The target was a phage tail assembly protein from Acetobacter fabarum.

Target sequence: EENARRKQDEEPECPESLILLFTPPIEAVNQSFSEIALREPVVSERRKYKATESRGSFADFLQAEIDLVSAISGWPMAAVLKMPISKFAKGADYLTGFFMTGHQTGNPSQPI

Starting antibody Fv, numbered sequentially along each chain: VH: EVQLQQSGPELEKPGASVKISCMASGYIFKFSAINWVKQSNGKSLEWIGNIFPFDGSTRYNQKFKDKATLTVDKSSSTAYMQLKSLTSEDSAVYYCARTGGALYFLAAFDYWGQGTSVTVSS VL: DIVMTQSPATLSVTPGDRVSLSCRASQSVGEVLHWYQQKSHESPRLLIKYGIRVGIPSRFSGSGSGSDFTLSINSVEPEDVGVYYCQNNNFYSSTFGSGTKLEIK

All structures and binding outcomes described here came from computational prediction, not from measurement.

The first trial combined VH G26E with VL K49R, and its predicted effect on binding was unfavorable. VH G26 had only grazed the target, whereas the framework residue VL K49 had formed a salt bridge with target D93. Although arginine kept the positive charge, the variant could not be placed reliably, so the contacts offered no explanation.

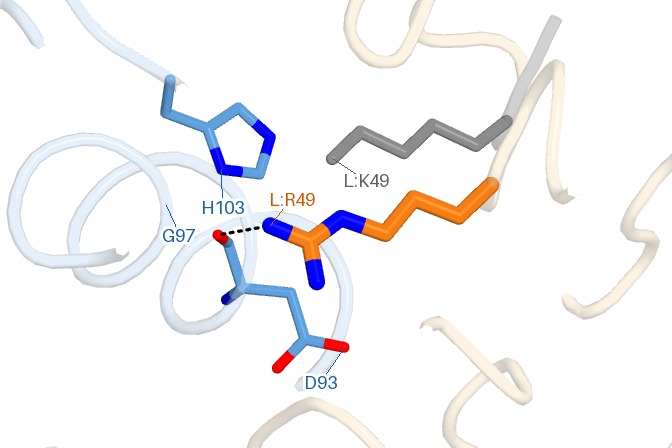
VL K49R is shown with target D93, G97 and H103, with the old side chain gray, the new one orange and target residues blue. Only one of the repeated predictions is pictured each time, with dashes for its possible hydrogen bonds; the text counts only contacts that most of the models share.

With VH L103M and VL G30D, the antibody was predicted to bind better. In CDR-L1, glycine had scarcely reached target S86; aspartate packed against it, hydrogen-bonded to it and formed a salt bridge with target K87. In CDR-H3, methionine kept the leucine's contacts with target F88 and A89 but lost I85, while VH A102 exchanged target A92 for F58, F61 and L62. Charge pairing and wider hydrophobic packing may both have helped, and both edits were carried forward.

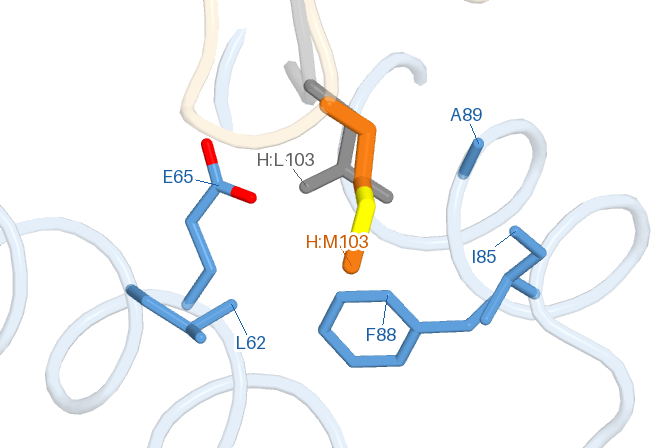
VH L103M is shown with target L62, E65, I85, F88 and A89.

The variant carrying VL Y50N and VL I56L was classed as strongly affinity-lowering in the prediction. VL Y50, in CDR-L2, had lain against target A89, K90 and D93, with a backbone hydrogen bond to K90, while VL I56 had hardly touched the target. No dependable complex emerged, plausibly because asparagine could not replace the broad aromatic surface.

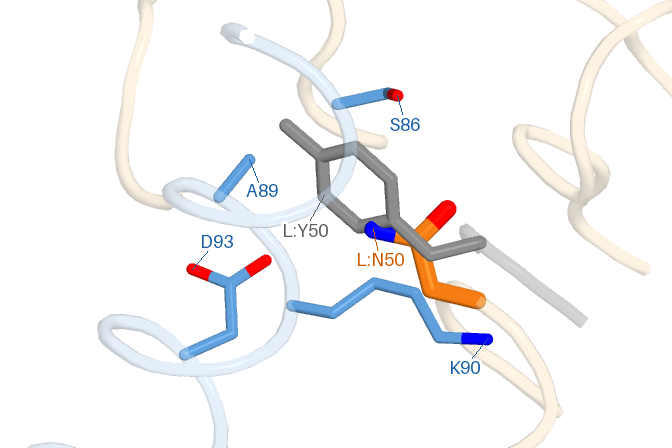
VL Y50N is shown with target S86, A89, K90 and D93.

For VL Y50R with VL I56T, the computed effect was very unfavorable. Arginine might in principle have paired with target D93, but it would also have brought positive charge near target K90, and it lacked the tyrosine's ring. The binding mode was again unresolved, and since the same two positions had changed, their effects remained inseparable.

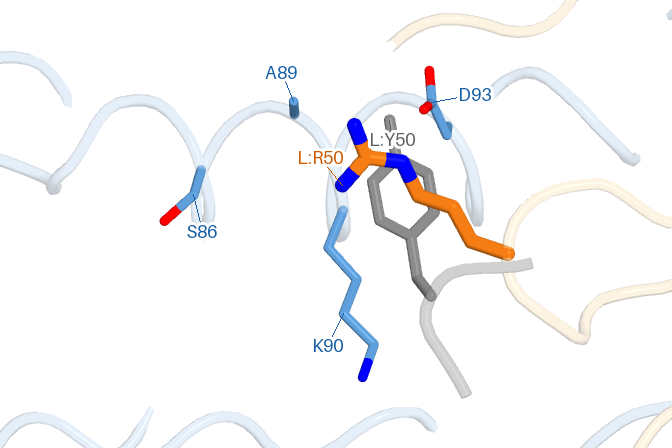
VL Y50R is shown with target S86, A89, K90 and D93.

When VH M103K and VH F105N were made, the antibody was expected to bind far worse. These CDR-H3 residues had covered a nonpolar patch, the methionine on target F88 and A89 and the phenylalanine on target I85. The variant had no trustworthy pose, probably because a charge and an amide were costly to bury there.

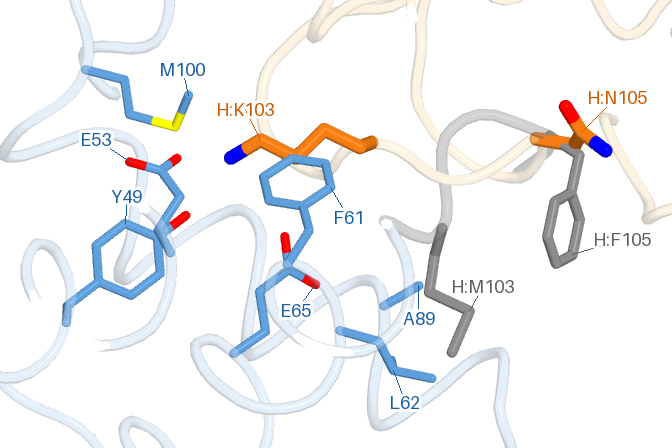
VH M103K and VH F105N are shown with target F61, L62, E65 and A89, with the variant laid onto the earlier design's pose.

The pair VH G26N and VL G55E was predicted to lower affinity. VH position 26 made no stable contact before or after. In CDR-L2, the glutamate brushed target E13 and T105 instead of G106, and the antibody shifted. An acid near target E13 may have been unwelcome, but such faint contacts explained little.

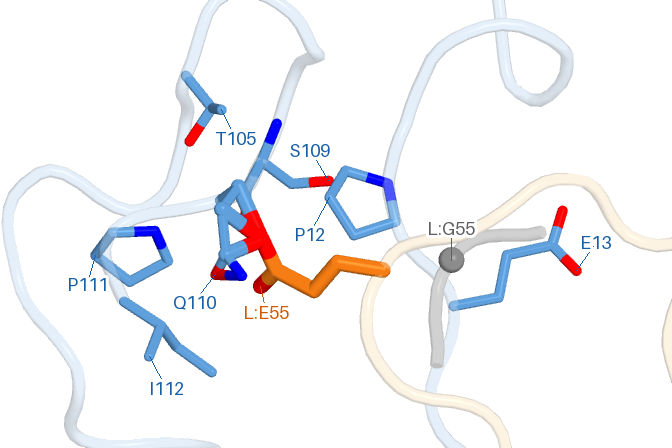
VL G55E is shown with target P12, E13 and T105.

VH A102G with VL V32N had a strongly unfavorable modelled effect. In the best design so far, VH A102 nestled against target F58, F61 and L62 and made a backbone hydrogen bond to target E65, while VL V32 rested on target S86. The variant could not be positioned with confidence. Removing the methyl group may have weakened packing and loosened CDR-H3, although the valine's replacement could also have mattered.

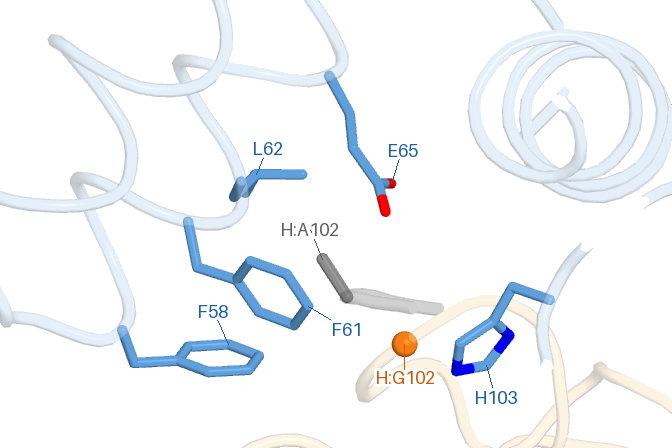
VH A102G is shown with target F58, F61, L62 and E65, with the variant laid onto the earlier design's pose.

Given VH R98T and VH Y104T, the antibody was predicted to bind much more weakly. The arginine had hydrogen-bonded to the backbone of target G102, and the tyrosine had packed against target F58. No reliable arrangement was found, and threonine was presumably too short to fill one or both of these CDR-H3 roles.

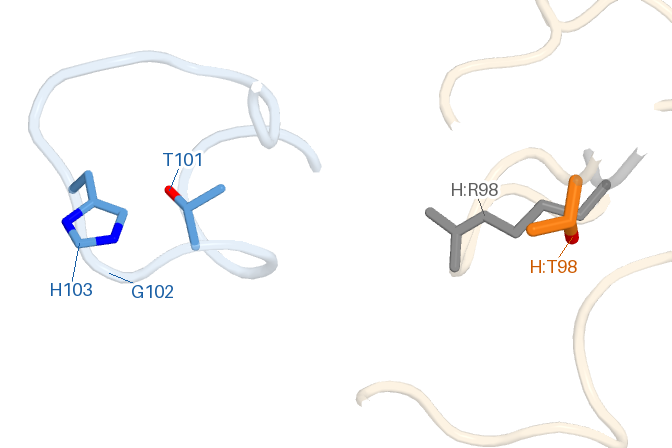
VH R98T is shown with target T101, G102 and H103.

The variant with VH F54Y and VH G100T was computed to be affinity-enhancing. In CDR-H2, tyrosine kept the phenylalanine's packing on target S57 and F58, gave up G56 and added a hydrogen bond to the F58 backbone. The threonine made no lasting contact, where glycine had grazed target H103, but the pose shifted and VH M103 regained target I85. The new hydroxyl offered a plausible explanation, though an indirect effect of threonine was also possible. Both edits were retained.

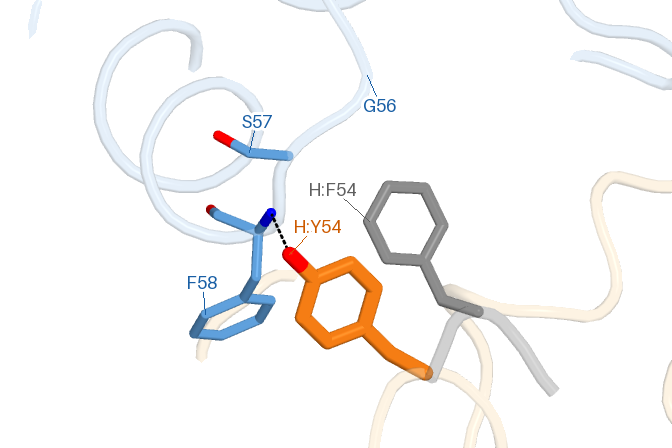
VH F54Y is shown with target G56, S57 and F58.

The predicted effect of VH F31G with VL Y50V was highly unfavorable. VH F31, in CDR-H1, had covered target S57, F58 and F61, and VL Y50 had covered target A89, K90 and D93. The pair thus removed a ring from each of two target patches, which probably explained the lack of a credible complex.

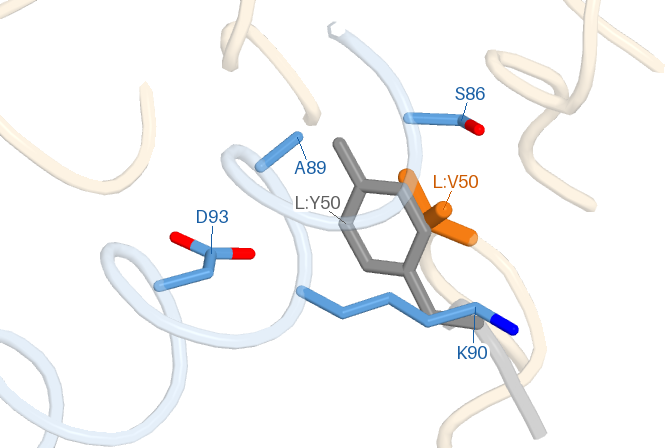
VL Y50V is shown with target S86, A89, K90 and D93.

With VH D110T and VL Y50G, binding was expected to be far weaker. VH D110 had made no consistent target contact, whereas glycine stripped away the tyrosine's whole side chain. The pose was once more undetermined. The same result with asparagine, arginine, valine and glycine suggested a need for the ring, although each had been accompanied by another edit.

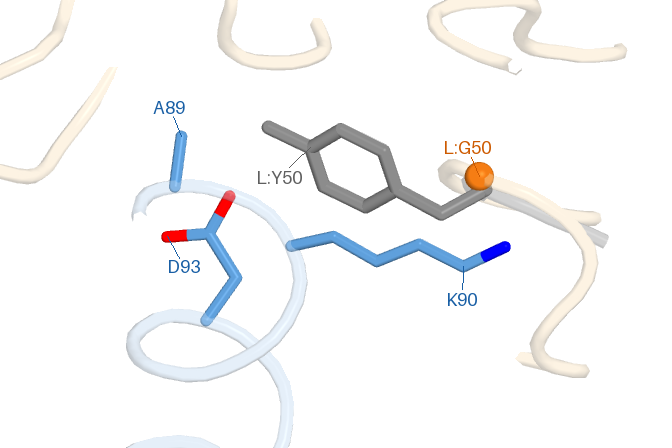
VL Y50G is shown with target A89, K90 and D93.

VH A102F with VL G55L was modelled as sharply affinity-lowering. Phenylalanine still touched target F58 and L62 but lost F61 and the hydrogen bond to E65. The antibody moved, and its CDR-H1 and CDR-H2 lost contacts with target G56 and S57. The leucine gained packing on target E10, E11 and P12, and VL R45 formed a salt bridge with E10, evidently without compensating. Together with the glycine variant, this suggested a space suited to alanine at VH position 102.

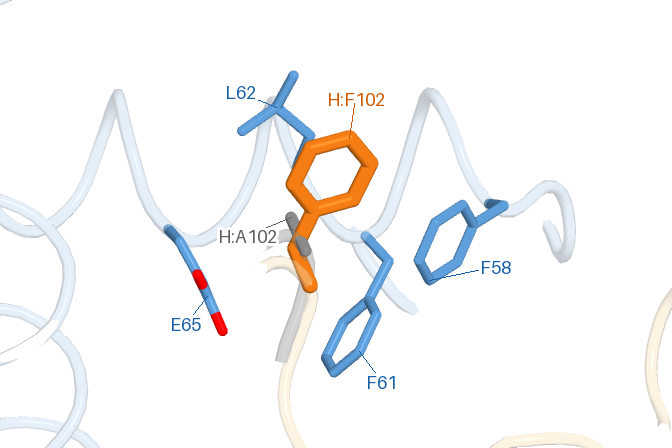
VH A102F is shown with target F58, F61, L62 and E65.

VH Y54A with VL D30G was unfavorable for predicted binding. Neither small residue kept a stable contact, so the tyrosine's hold on target S57 and F58 disappeared along with the aspartate's bonds to target S86 and K87. As the pose changed, VH K30 also lost its hydrogen bond to target G56, and VH F31 left target F61. Losses at either site could have accounted for the decline.

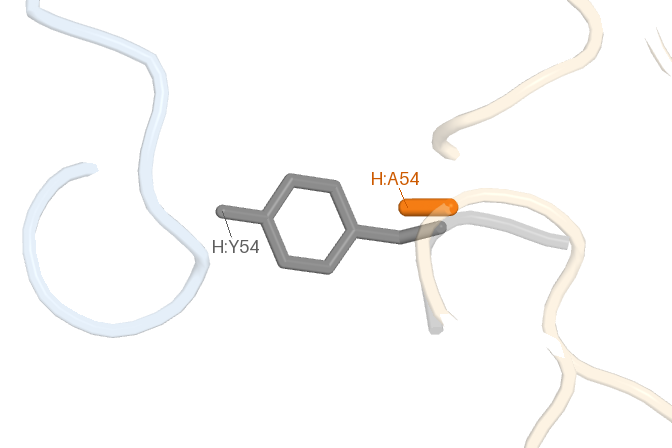
VH Y54A is shown with the old binder laid onto the new pose and no target residue close enough to be drawn.

After VH G26A and VH Y27F, the antibody was predicted to bind about equally well. Neither CDR-H1 position engaged the target steadily before or after, which probably explained the tolerance. The pose shifted, with VL E31 gaining packing on target K87 and VL I52 losing target L18. The edits were not carried forward.

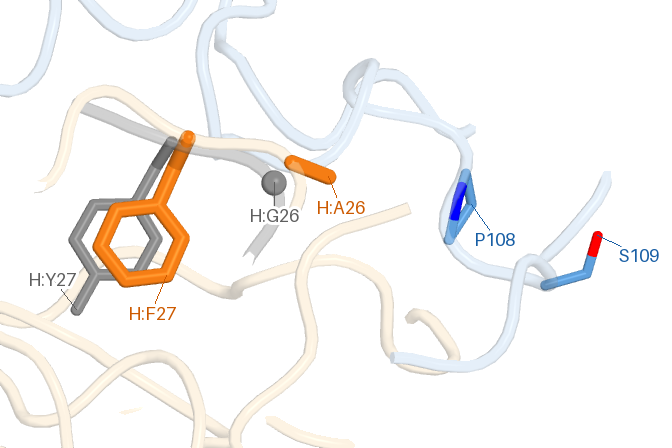
VH Y27F and VH G26A are shown with target P108 and S109.

The variant combining VH G101V and VH D110N was computed to lower affinity greatly. Glycine had lightly touched target F61 and E65, and valine packed on F61, while VH position 110 stayed out of contact. However, the antibody shifted: VH A102 lost target L62, and VH K30 and VH Y54 lost target G56 and S57, respectively. The branched side chain may have crowded the loop, or the aspartate may have helped to shape it.

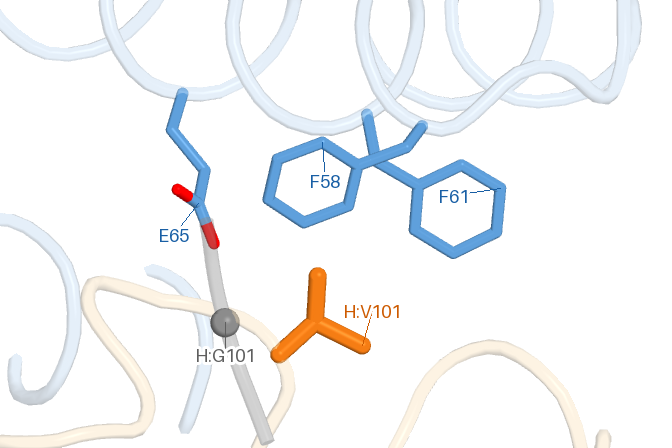
VH G101V is shown with target F58, F61 and E65.

For VH Y54N with VH G101A, the modelled effect was unfavorable. Asparagine only skimmed target G56 and F58, without the tyrosine's packing or hydrogen bond, and alanine added just a faint contact with target D93. In the altered pose, VH F31 gained target G56 but VH F105 lost target I85. As with VH Y54A, a short side chain seemed unable to stand in for the ring.

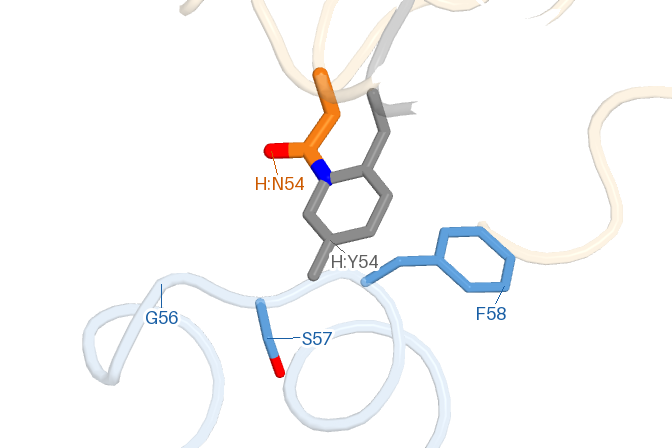
VH Y54N is shown with target G56, S57 and F58.

When VH K30F and VH L106I were introduced, the antibody was expected to bind much worse. Phenylalanine could not reproduce the lysine's hydrogen bond to the backbone of target G56, whereas isoleucine kept the leucine's contacts with target I85 and A89. The pose moved, and VL D30 lost its interactions with target S86 and K87. These polar losses probably mattered, but either edit could have caused the movement.

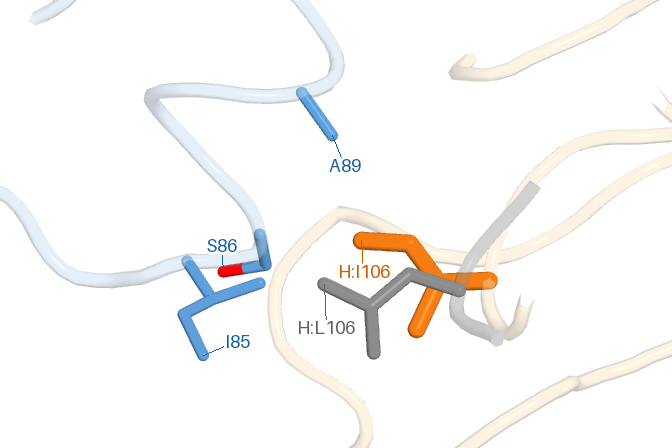
VH L106I is shown with target I85, S86 and A89.

VH G26L with VL K49Q was classed as affinity-lowering in the prediction. The leucine made no stable contact, and the neutral glutamine barely reached target D93, losing the salt bridge. VL Y50 gained a hydrogen bond to D93, but the shifted pose separated VL D30 from target S86 and K87. Since the charge-preserving VL K49R had also appeared in a weaker variant, lysine's shape may have mattered too, although both trials also changed VH G26.

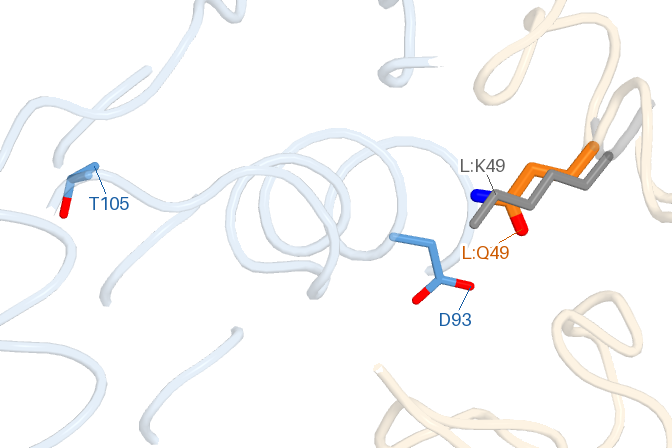
VL K49Q is shown with target D93 and T105.

The best design overall came from the ninth trial and carried VH F54Y, VH G100T, VH L103M and VL G30D. It was predicted to bind far better than the starting antibody, with moderate confidence in the modelled interface.

Final sequences: VH: EVQLQQSGPELEKPGASVKISCMASGYIFKFSAINWVKQSNGKSLEWIGNIFPYDGSTRYNQKFKDKATLTVDKSSSTAYMQLKSLTSEDSAVYYCARTTGAMYFLAAFDYWGQGTSVTVSS VL: DIVMTQSPATLSVTPGDRVSLSCRASQSVDEVLHWYQQKSHESPRLLIKYGIRVGIPSRFSGSGSGSDFTLSINSVEPEDVGVYYCQNNNFYSSTFGSGTKLEIK

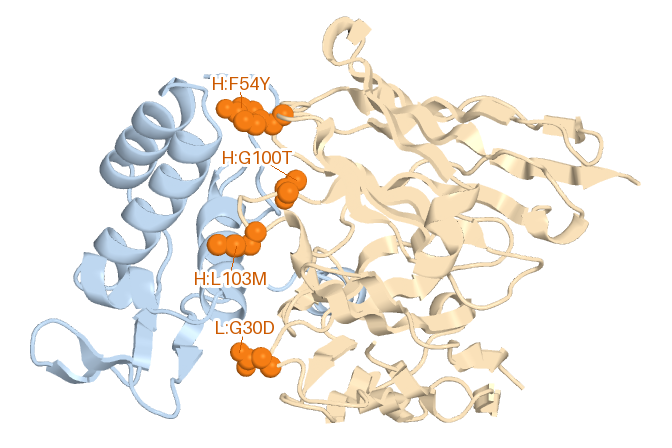
The whole final complex is shown with the target pale blue, the binder pale orange and the side chains that differ from the start as orange spheres.

The predictions favored a binder that covered two hydrophobic patches on this target. Around target F58, F61 and L62, they favored aromatic residues at VH positions 31, 52 and 54 and a compact alanine at VH 102, with hydrogen bonds from VH K30 and VH Y54 to the backbone of target G56 and F58. Over target I85, F88 and A89, they favored the nonpolar VH M103, F105 and L106. Beside this second patch, the preferred design matched charges, placing VL D30 and E31 against target K87, VL E31 also against K90, and VL K49 against target D93, with the ring of VL Y50 spanning target A89, K90 and D93.

Because edits were always paired, these preferences remained inferences. The predictions argued against removing the interface's aromatic rings, putting polar side chains on the nonpolar patch, enlarging VH G101, making VH A102 either bulkier or smaller, and replacing either lysine, VH K30 or VL K49. New peripheral contacts were not favored when they came at the expense of the central ones.